# Redesigning a nanobody against a DUF2087 protein

Our target is a DUF2087 domain-containing protein from Oscillospiraceae.

Here is its sequence: MTAPELSAQEKERILRGAVSSLSPLRLKVLPSKTAKKLVVLEAVAELFYPGETYTQAEVNARLEEIYPDPVTLRRDLVDFHFLCRTSDGARYWRPEPMQK

And here is the starting nanobody, numbered sequentially like the target: QVQLQESGGGLVQAGGSLRLSCAASGGTSSTLAYGWFRQAPGKEREFVAASIVILSRAYYADSVRGRFTISRDNAKNTVYLEMNSLKPEDTAVYYCAAAEDGAPRLDGVSSYAFWGQGTQVTVSS

Predicted structure:
């Protein structure tokens, strides 16, 4: 049975299972189960600064330092709304925190 | 199987507020996210907001960002959509939905396996 919200300790456990390093962040695996994947994606999104805009190549270059398949990682970040993009894919950004 | 029941819809003047509720019952241990969608007459069902259960993270369609808030009360197994600064174009049937682990994305109708019957929101000018 899964707790409704993960504790910081639970998130850390999931991250340690997926990374070869936390600082700097380096993934050894991108989890296939969506719940675990979301925890990893939350951590990866921290590589992007709020208020900045990136091209696709700039996003890929940052993700390549973390994981050998930056395209898959970038797609997941967008699909789960950790990054936003224009419809033509010309620009990417990290959405501002809402509702706090 | 999770079952969803919306309530709180009604008629409100432009600029007004409404709070929708979605009571969830049944198994929730595998639920990844709850979402709100809406459908205006003659239009396709569109994403409004989602709450990712395990991360305390919410996100919103651009058209409602800053005006709507999704939240949860875990003790009551209830999801809320607080709608402020309502506009006539917010008029629609609002649906609560639940996505299970394995969903491919959270802003798409196809990712949500369970749906309520909807509640009507009408915003008059």

Every structure we discuss is computed, and every effect reflects a model's assessment of the interface rather than a measurement.

## 1. Tyr59→Val

We begin in the nanobody's CDR2 with Tyr59→Val, and predicted affinity increases. Tyrosine and valine both rest against the target's His81, so a large ring seems unnecessary here. The surroundings shift too. The binder's Phe47 reaches His81, its Arg57 trades a hydrogen bond with the His81 backbone for a salt bridge with target Glu42, and its Leu106 gains a backbone hydrogen bond with target Asp79. Although a couple of other contacts go, the smaller side chain may let its neighbors settle better. This candidate becomes the parent, the design we build on.

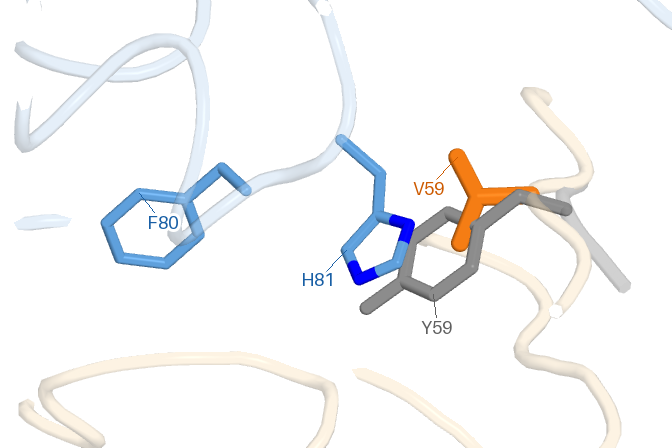
Tyr59→Val beside the target's Phe80 and His81, with the old side chain in gray, the new one in orange and target residues in blue. Dashes in these pictures mark polar contacts in a single prediction; the text counts only contacts that most of the models share.

## 2. Leu55→Asp

Staying in CDR2, we try Leu55→Asp, which ranks far worse than the parent. Leucine lies against the target's Leu38, Val39, Glu42 and Phe82, a largely hydrophobic patch centered on a helix. With aspartate, the model cannot place the binder reliably, so we have no new contacts to inspect. Putting a negative charge among greasy side chains, next to a glutamate, is probably costly. We keep leucine.

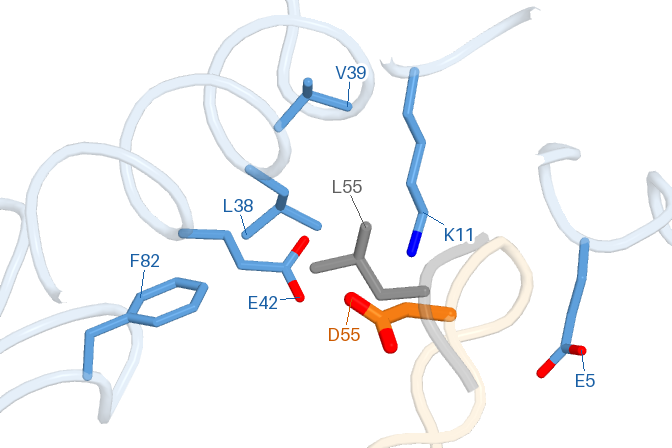
Leu55→Asp with the target's Leu38, Val39, Glu42 and Phe82.

## 3. Val53→Ile

Val53→Ile, also in CDR2, leaves predicted affinity about the same. Valine only grazes Ala3 and Glu5 in the target's N-terminal loop, while the longer isoleucine leans on target Thr2. The binder's Asp101 also regains a hydrogen bond to the backbone of target Ala35. These additions apparently count for little, and the parent stays.

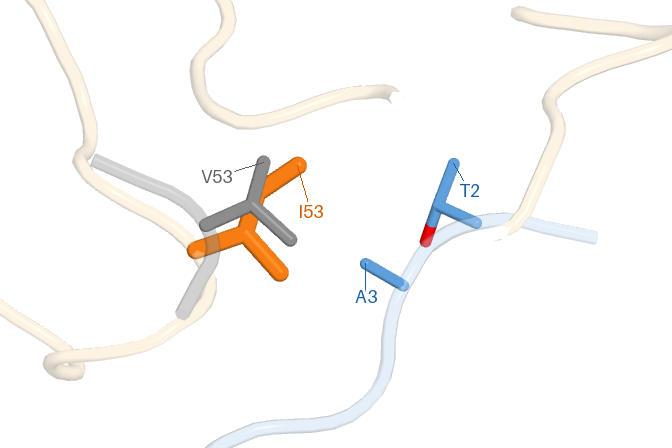
Val53→Ile near the target's Thr2 and Ala3.

## 4. Arg105→Ser

Now to CDR3, where Arg105→Ser is predicted to be harmless. Look at what we give up: arginine lies against the target's Asp79 and forms a salt bridge with it, whereas serine just brushes target Phe80. The binder's Gly102 and Leu106 lose hydrogen bonds as well. So a convincing-looking salt bridge can be dispensable, perhaps because water competes for both charges. With nothing gained, we retain arginine.

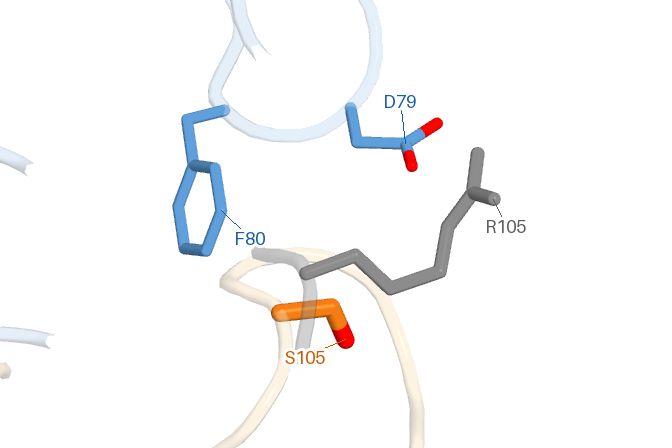
Arg105→Ser beside the target's Asp79 and Phe80.

## 5. Leu55→Val

Back in CDR2, Leu55→Val brings a large decrease in predicted affinity. Valine still meets the target's Leu38, Val39 and Glu42, but no longer reaches Phe82. The binder also loses its Arg57 salt bridge and Leu106 backbone bond, while its Asn77 picks up target Met1. Together with the aspartate result, this suggests that the patch needs both hydrophobic character and enough length to span it. Leucine stays.

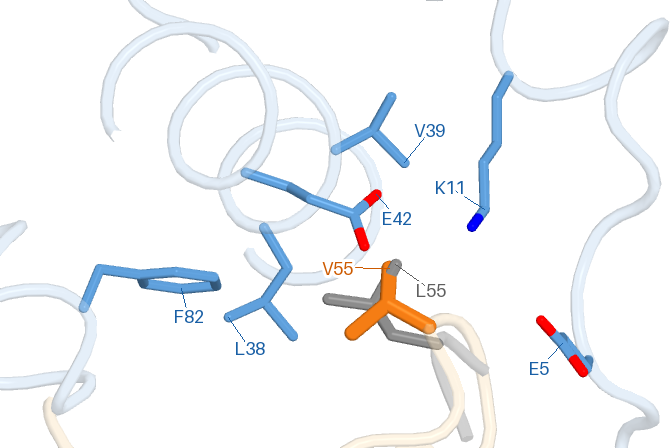
Leu55→Val with the target's Leu38, Val39, Glu42 and Phe82.

## 6. Arg57→Gln

Two residues along CDR2, Arg57→Gln is computed to be unfavorable. Glutamine preserves the contact with the target's Phe82 but, being neutral, cannot form the salt bridge to Glu42. A long, positive side chain plausibly suits a spot with both an aromatic ring and an acid. We stay with the parent.

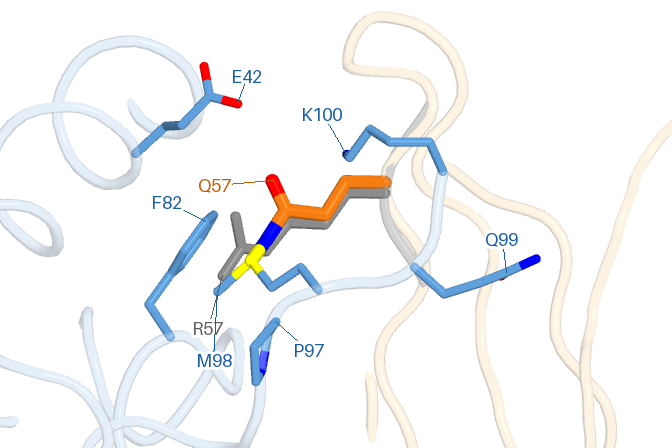
Arg57→Gln near the target's Glu42, Phe82 and Met98.

## 7. Arg105→Ile

With Arg105→Ile in CDR3, the candidate ranks worse. Isoleucine makes only glancing contact with the target's Asp79 and Phe80. Remember that serine gave up the same salt bridge, and the same hydrogen bonds from binder Gly102 and Leu106, at no apparent cost. This time the binder's Arg57 also loses its bridge to target Glu42. A branched hydrophobic residue may sit poorly beside an acid and disturb the fit, so we set it aside.

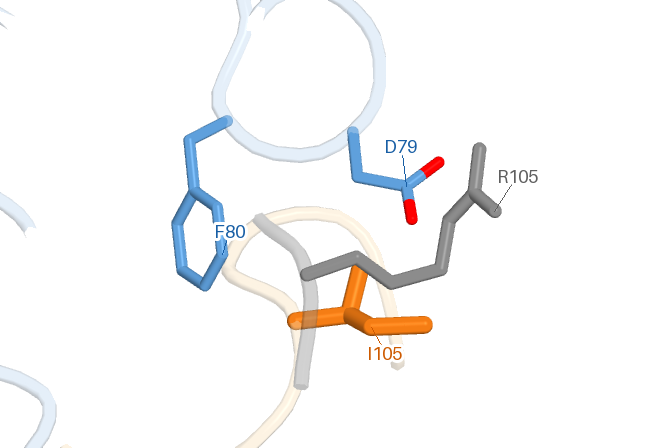
Arg105→Ile beside the target's Asp79 and Phe80.

## 8. Leu55→Gly, Arg57→Leu and Asp107→Val

Here we combine Leu55→Gly and Arg57→Leu in CDR2 with Asp107→Val in CDR3, and the predicted effect is strongly negative. No trustworthy docked structure emerges. We have removed the leucine from the hydrophobic patch, the arginine that pairs with target Glu42, and the aspartate that hydrogen-bonds to target His81. Earlier results make position 55 a suspect, but we cannot divide the blame. None is kept.

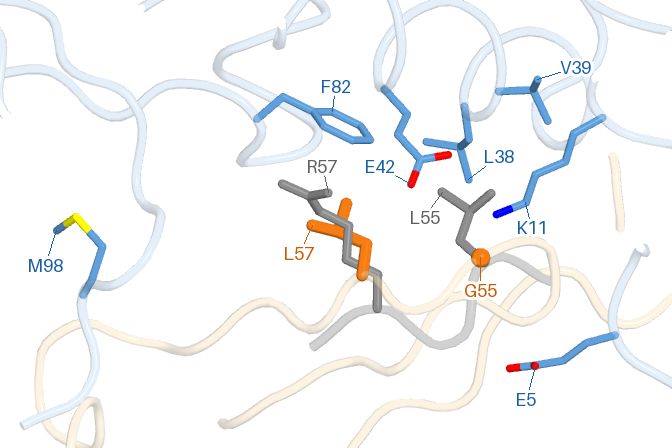
Leu55→Gly and Arg57→Leu with the target's Leu38, Val39, Glu42 and Phe82.

## 9. Thr28→Ser, Val53→Thr and Ser56→His

This candidate joins Thr28→Ser in CDR1 to Val53→Thr and Ser56→His in CDR2, and it ranks about level with the parent. Position 28 still hydrogen-bonds to the backbone of target Met1, now through its own backbone. Thr53 skims the target's N-terminal loop, and His56 touches target Glu5 without serine's hydrogen bond. Notice that the binder's Arg57 loses its salt bridge here too, so that bridge alone may not explain arginine's value. The parent is unchanged.

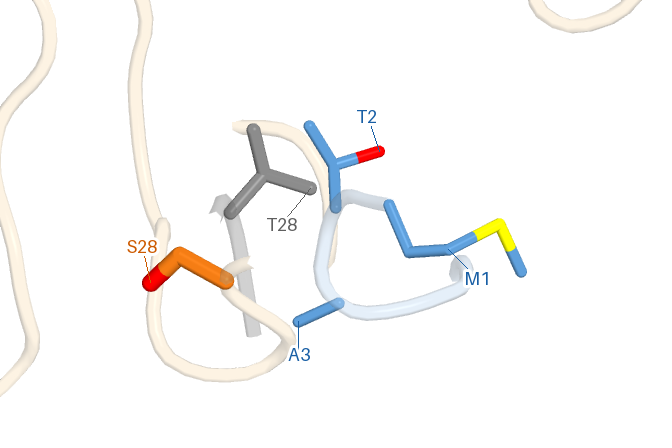
Thr28→Ser beside the target's Met1, Thr2 and Ala3.

## 10. Thr28→Ile and Arg57→Tyr

Pairing Thr28→Ile in CDR1 with Arg57→Tyr in CDR2 is predicted to be harmful. Ile28 exchanges a hydrogen bond for packing against the target's Met1 and Thr2. Tyr57 gives up the Glu42 salt bridge, touches target Phe82 and Met98, and hydrogen-bonds to the backbone of target His81. Meanwhile, the binder's Leu55 loses Phe82, which may matter more than the new contacts. Either replacement could be responsible, and we drop both.

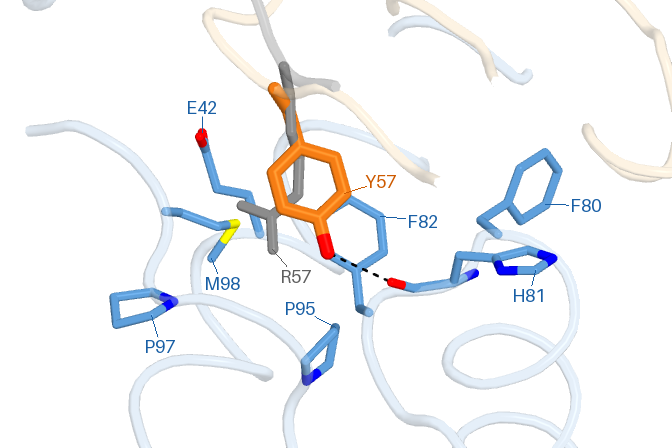
Arg57→Tyr among the target's Glu42, His81, Phe82 and Met98.

## 11. Thr31→Ser

For Thr31→Ser in CDR1, the predicted effect is neutral. Both side chains make only faint contact with the target's Ala3, so the missing methyl group probably has little to do. The hydrogen bond from binder Asp101 to target Ala35 reappears, again without benefit. We keep the parent.

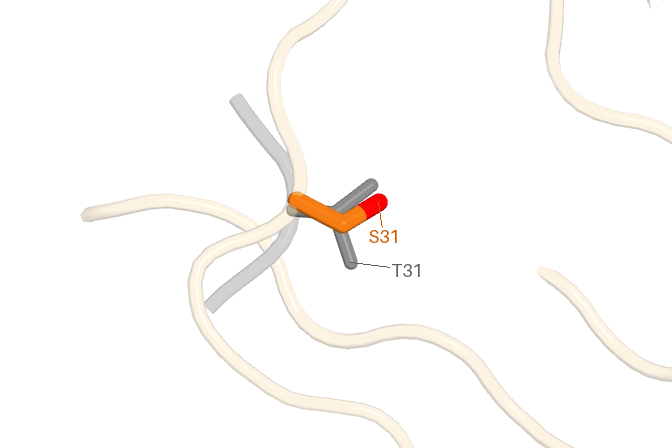
Thr31→Ser, with no target residue near enough to be drawn.

## 12. Leu55→Lys, Ser56→Tyr and Ala58→Val

Next come Leu55→Lys, Ser56→Tyr and Ala58→Val, all in CDR2, and predicted affinity decreases sharply. In the parent, Leu55 covers the hydrophobic patch, Ser56 hydrogen-bonds to target Glu5, and Ala58 makes a backbone bond with target Met98. The candidate has no dependable binding geometry. A charge at position 55 is a plausible cause, even a positive one near target Glu42, although its neighbors may contribute. We discard all three.

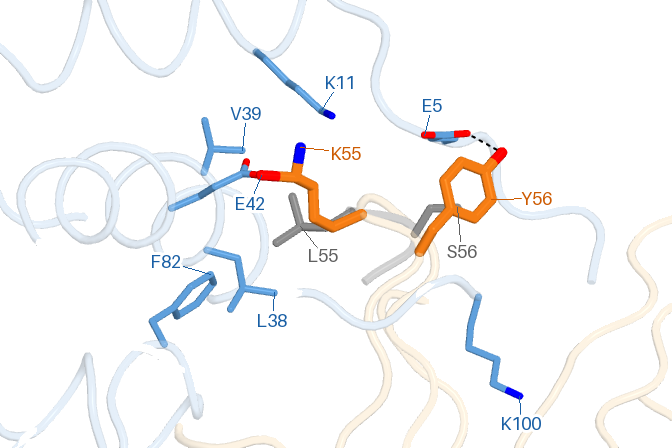
Leu55→Lys and Ser56→Tyr with the target's Glu5, Leu38, Val39, Glu42 and Phe82.

## 13. Ile54→Val

Trimming another CDR2 residue, Ile54→Val, is predicted to be harmless. Valine keeps the backbone hydrogen bond with the target's Leu6 and the packing against Leu6 and Ala35. Unlike position 55, this site can apparently spare a carbon because the shorter residue reaches the same partners. There is no gain, so isoleucine remains.

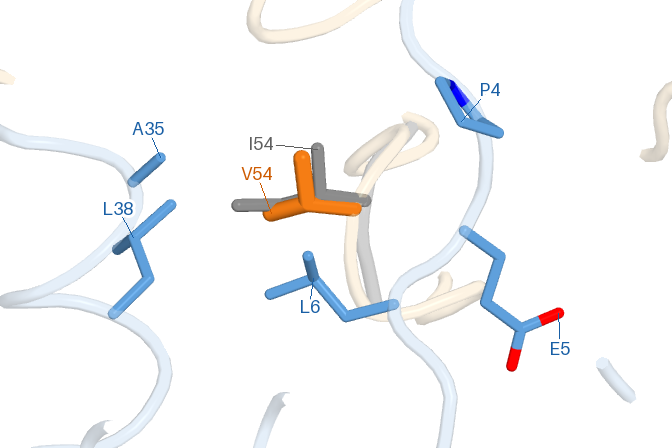
Ile54→Val beside the target's Leu6, Ala35 and Leu38.

## 14. Thr28→Phe and Val53→Phe

Two aromatic replacements, Thr28→Phe in CDR1 and Val53→Phe in CDR2, are together computed to be unfavorable. Phe28 lies against the target's Met1 and Thr2 in place of threonine's hydrogen bond, and Phe53 also meets Thr2. The binder's Arg57 loses its salt bridge. A chain end may offer these rings too little shelter, though we cannot tell which one hurts. Neither goes forward.

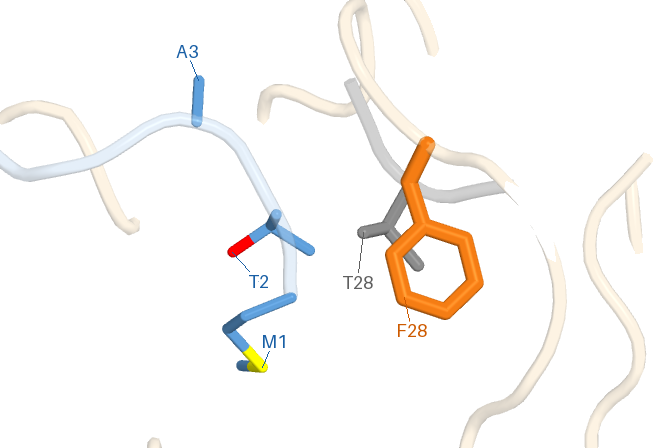
Thr28→Phe beside the target's Met1, Thr2 and Ala3.

## 15. Gly102→Lys

In CDR3, Gly102→Lys ranks better than the parent. Glycine's backbone hydrogen-bonds to the target's Thr34, which lysine only brushes. Next door, the binder's Asp101 recovers its bond to the backbone of target Ala35, but we have seen that happen without any improvement. The contacts do not really explain this result; perhaps replacing a flexible glycine steadies the loop. This is our new parent.

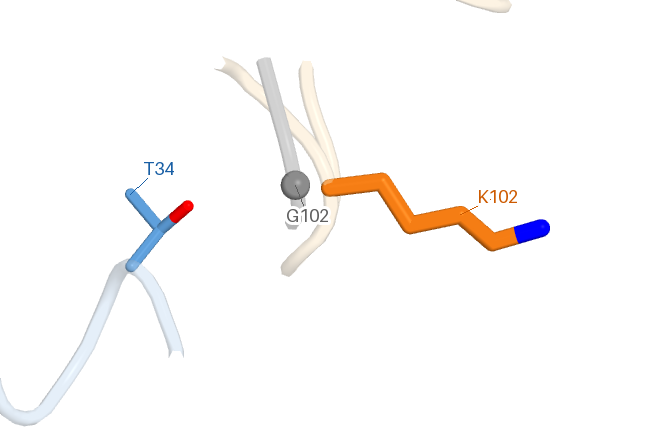
Gly102→Lys next to the target's Thr34.

## 16. Thr28→Asp, Leu32→Gln and Ser56→Arg

With Thr28→Asp and Leu32→Gln in CDR1, plus Ser56→Arg in CDR2, predicted affinity decreases. Asp28 loses threonine's hydrogen bonds to the backbone of target Met1 and Thr2. Gln32 keeps leucine's contact with target Thr34 but not with Ala35. On the other side of the ledger, Arg56 forms a salt bridge with target Glu5, and CDR1 gains backbone bonds to target Ala3. Lost hydrophobic packing could outweigh these gains, but no replacement is isolated. The parent stands.

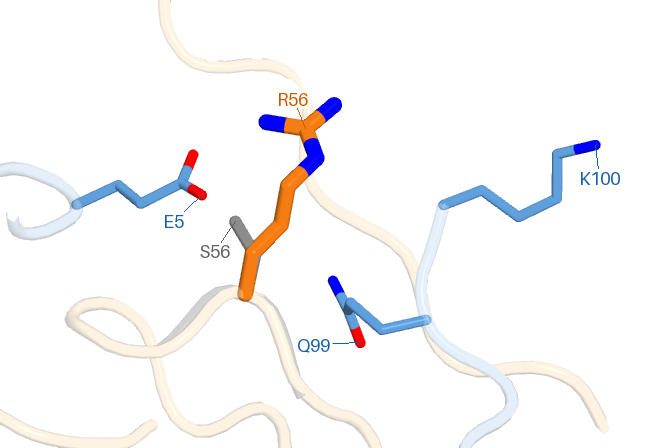
Ser56→Arg with the target's Glu5, Gln99 and Lys100.

## 17. Thr31→Tyr, Ala99→Leu and Ser110→Gly

We now combine Thr31→Tyr in CDR1 with Ala99→Leu and Ser110→Gly in CDR3, and the predicted effect is positive. Where threonine grazed only target Ala3, tyrosine skims Met1 and Thr2 as well. Leu99 just reaches target Thr34, which alanine did not, and position 110 has no lasting target contact before or after. The binder's Thr28 and Ser29 actually lose hydrogen bonds to the target's N-terminus. These contacts leave the gain unexplained, and we carry all three forward as a set.

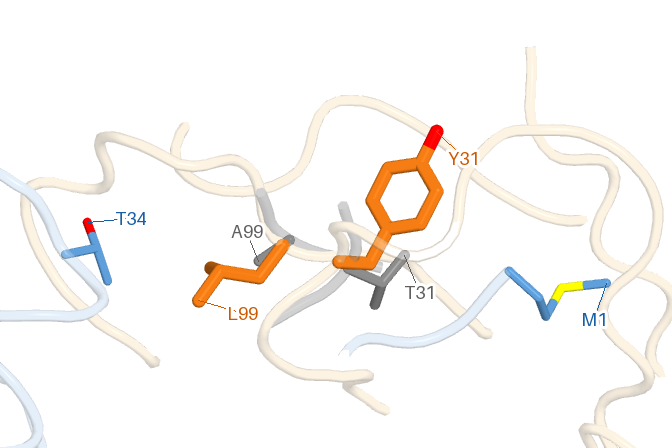
Thr31→Tyr and Ala99→Leu with the target's Met1 and Thr34.

## 18. Ser56→Asn and Ala58→Phe

Ser56→Asn and Ala58→Phe, both in CDR2, are together predicted to be helpful. Asparagine rests on the target's Glu5, as serine does in the parent. Phe58 gives up alanine's backbone bond with target Met98 and lies against Gln99 and Lys100, whose side chains offer nonpolar stretches to a ring. Elsewhere, binder Arg57 bonds to the backbone of target His81 and binder Lys102 meets target Lys33, while binder Phe47 and Ile54 each lose a contact. Covering the target's C-terminal tail may help, but the credit belongs to the pair, and both join the parent.

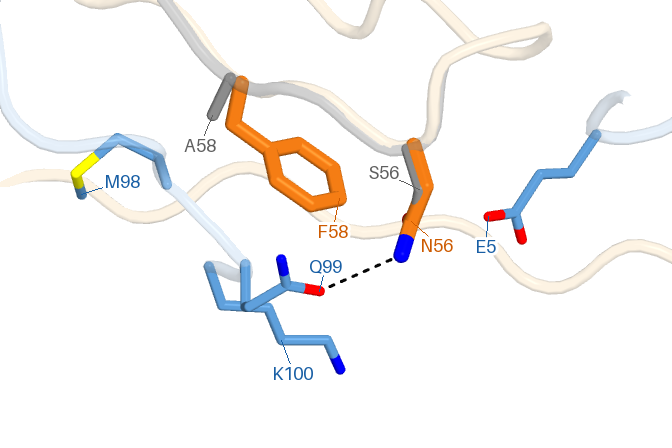
Ser56→Asn and Ala58→Phe with the target's Glu5, Met98, Gln99 and Lys100.

## 19. Gly27→Met and Arg105→Tyr

Gly27→Met in CDR1, together with Arg105→Tyr in CDR3, ranks worse. Met27 loses glycine's slight contact with target Met1, and Tyr105 stays against target Asp79 without a salt bridge. The binder's Ile54 regains target Leu38, but its Phe58 and Lys102 lose target Gln99 and Lys33, respectively. The result echoes isoleucine at 105, although methionine may share the blame. We keep the parent.

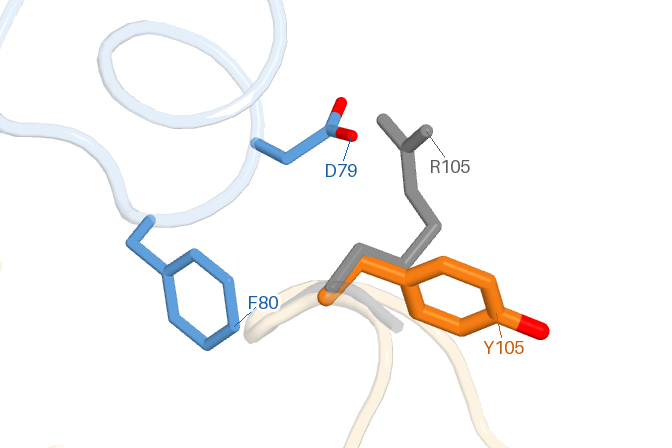
Arg105→Tyr beside the target's Asp79 and Phe80.

## What this target wants

Our best design is candidate 18, carrying Thr31→Tyr, Ser56→Asn, Ala58→Phe, Tyr59→Val, Ala99→Leu, Gly102→Lys and Ser110→Gly. It ranks far better than the starting nanobody, and its interface is predicted with confidence.

Here is its sequence: QVQLQESGGGLVQAGGSLRLSCAASGGTSSYLAYGWFRQAPGKEREFVAASIVILNRFVYADSVRGRFTISRDNAKNTVYLEMNSLKPEDTAVYYCAALEDKAPRLDGVGSYAFWGQGTQVTVSS

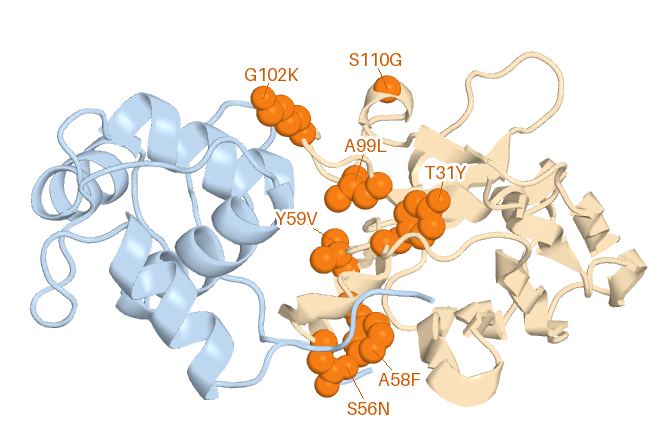
The whole final complex, with the target in pale blue, the binder in pale orange and side chains that differ from the start as orange spheres.

So what do the predictions favor? Above all, they favor leucine at binder position 55, spanning the target's Leu38, Val39, Glu42 and Phe82. Every candidate that shortens or charges it ranks far worse. Beside it, position 54 accepts isoleucine or valine against target Leu6 and Ala35. Arginine is preferred at 57, where it lies on target Phe82, although the final model does not show its salt bridge.

Around the target's His81, the predictions favor valine over tyrosine at binder position 59. The binder's Leu106 and Asp107 add packing and hydrogen bonds there, though neither is tested alone. At the target's Thr34 and Ala35, the binder retains hydrophobic Leu32 and does better with lysine than glycine at 102. Binder Phe58 with Asn56 is favored as a pair, and Tyr31, Leu99 and Gly110 as a trio.

At the edges, binder position 105 takes arginine or small, polar serine, and the predictions argue against isoleucine and possibly tyrosine. Modest changes at 28 and 53 look tolerable, while candidates with bulky hydrophobic residues at 28 rank worse. The modelled preference is to keep the hydrophobic center of CDR2 filled, and to avoid trading that packing for an extra salt bridge or hydrogen bond.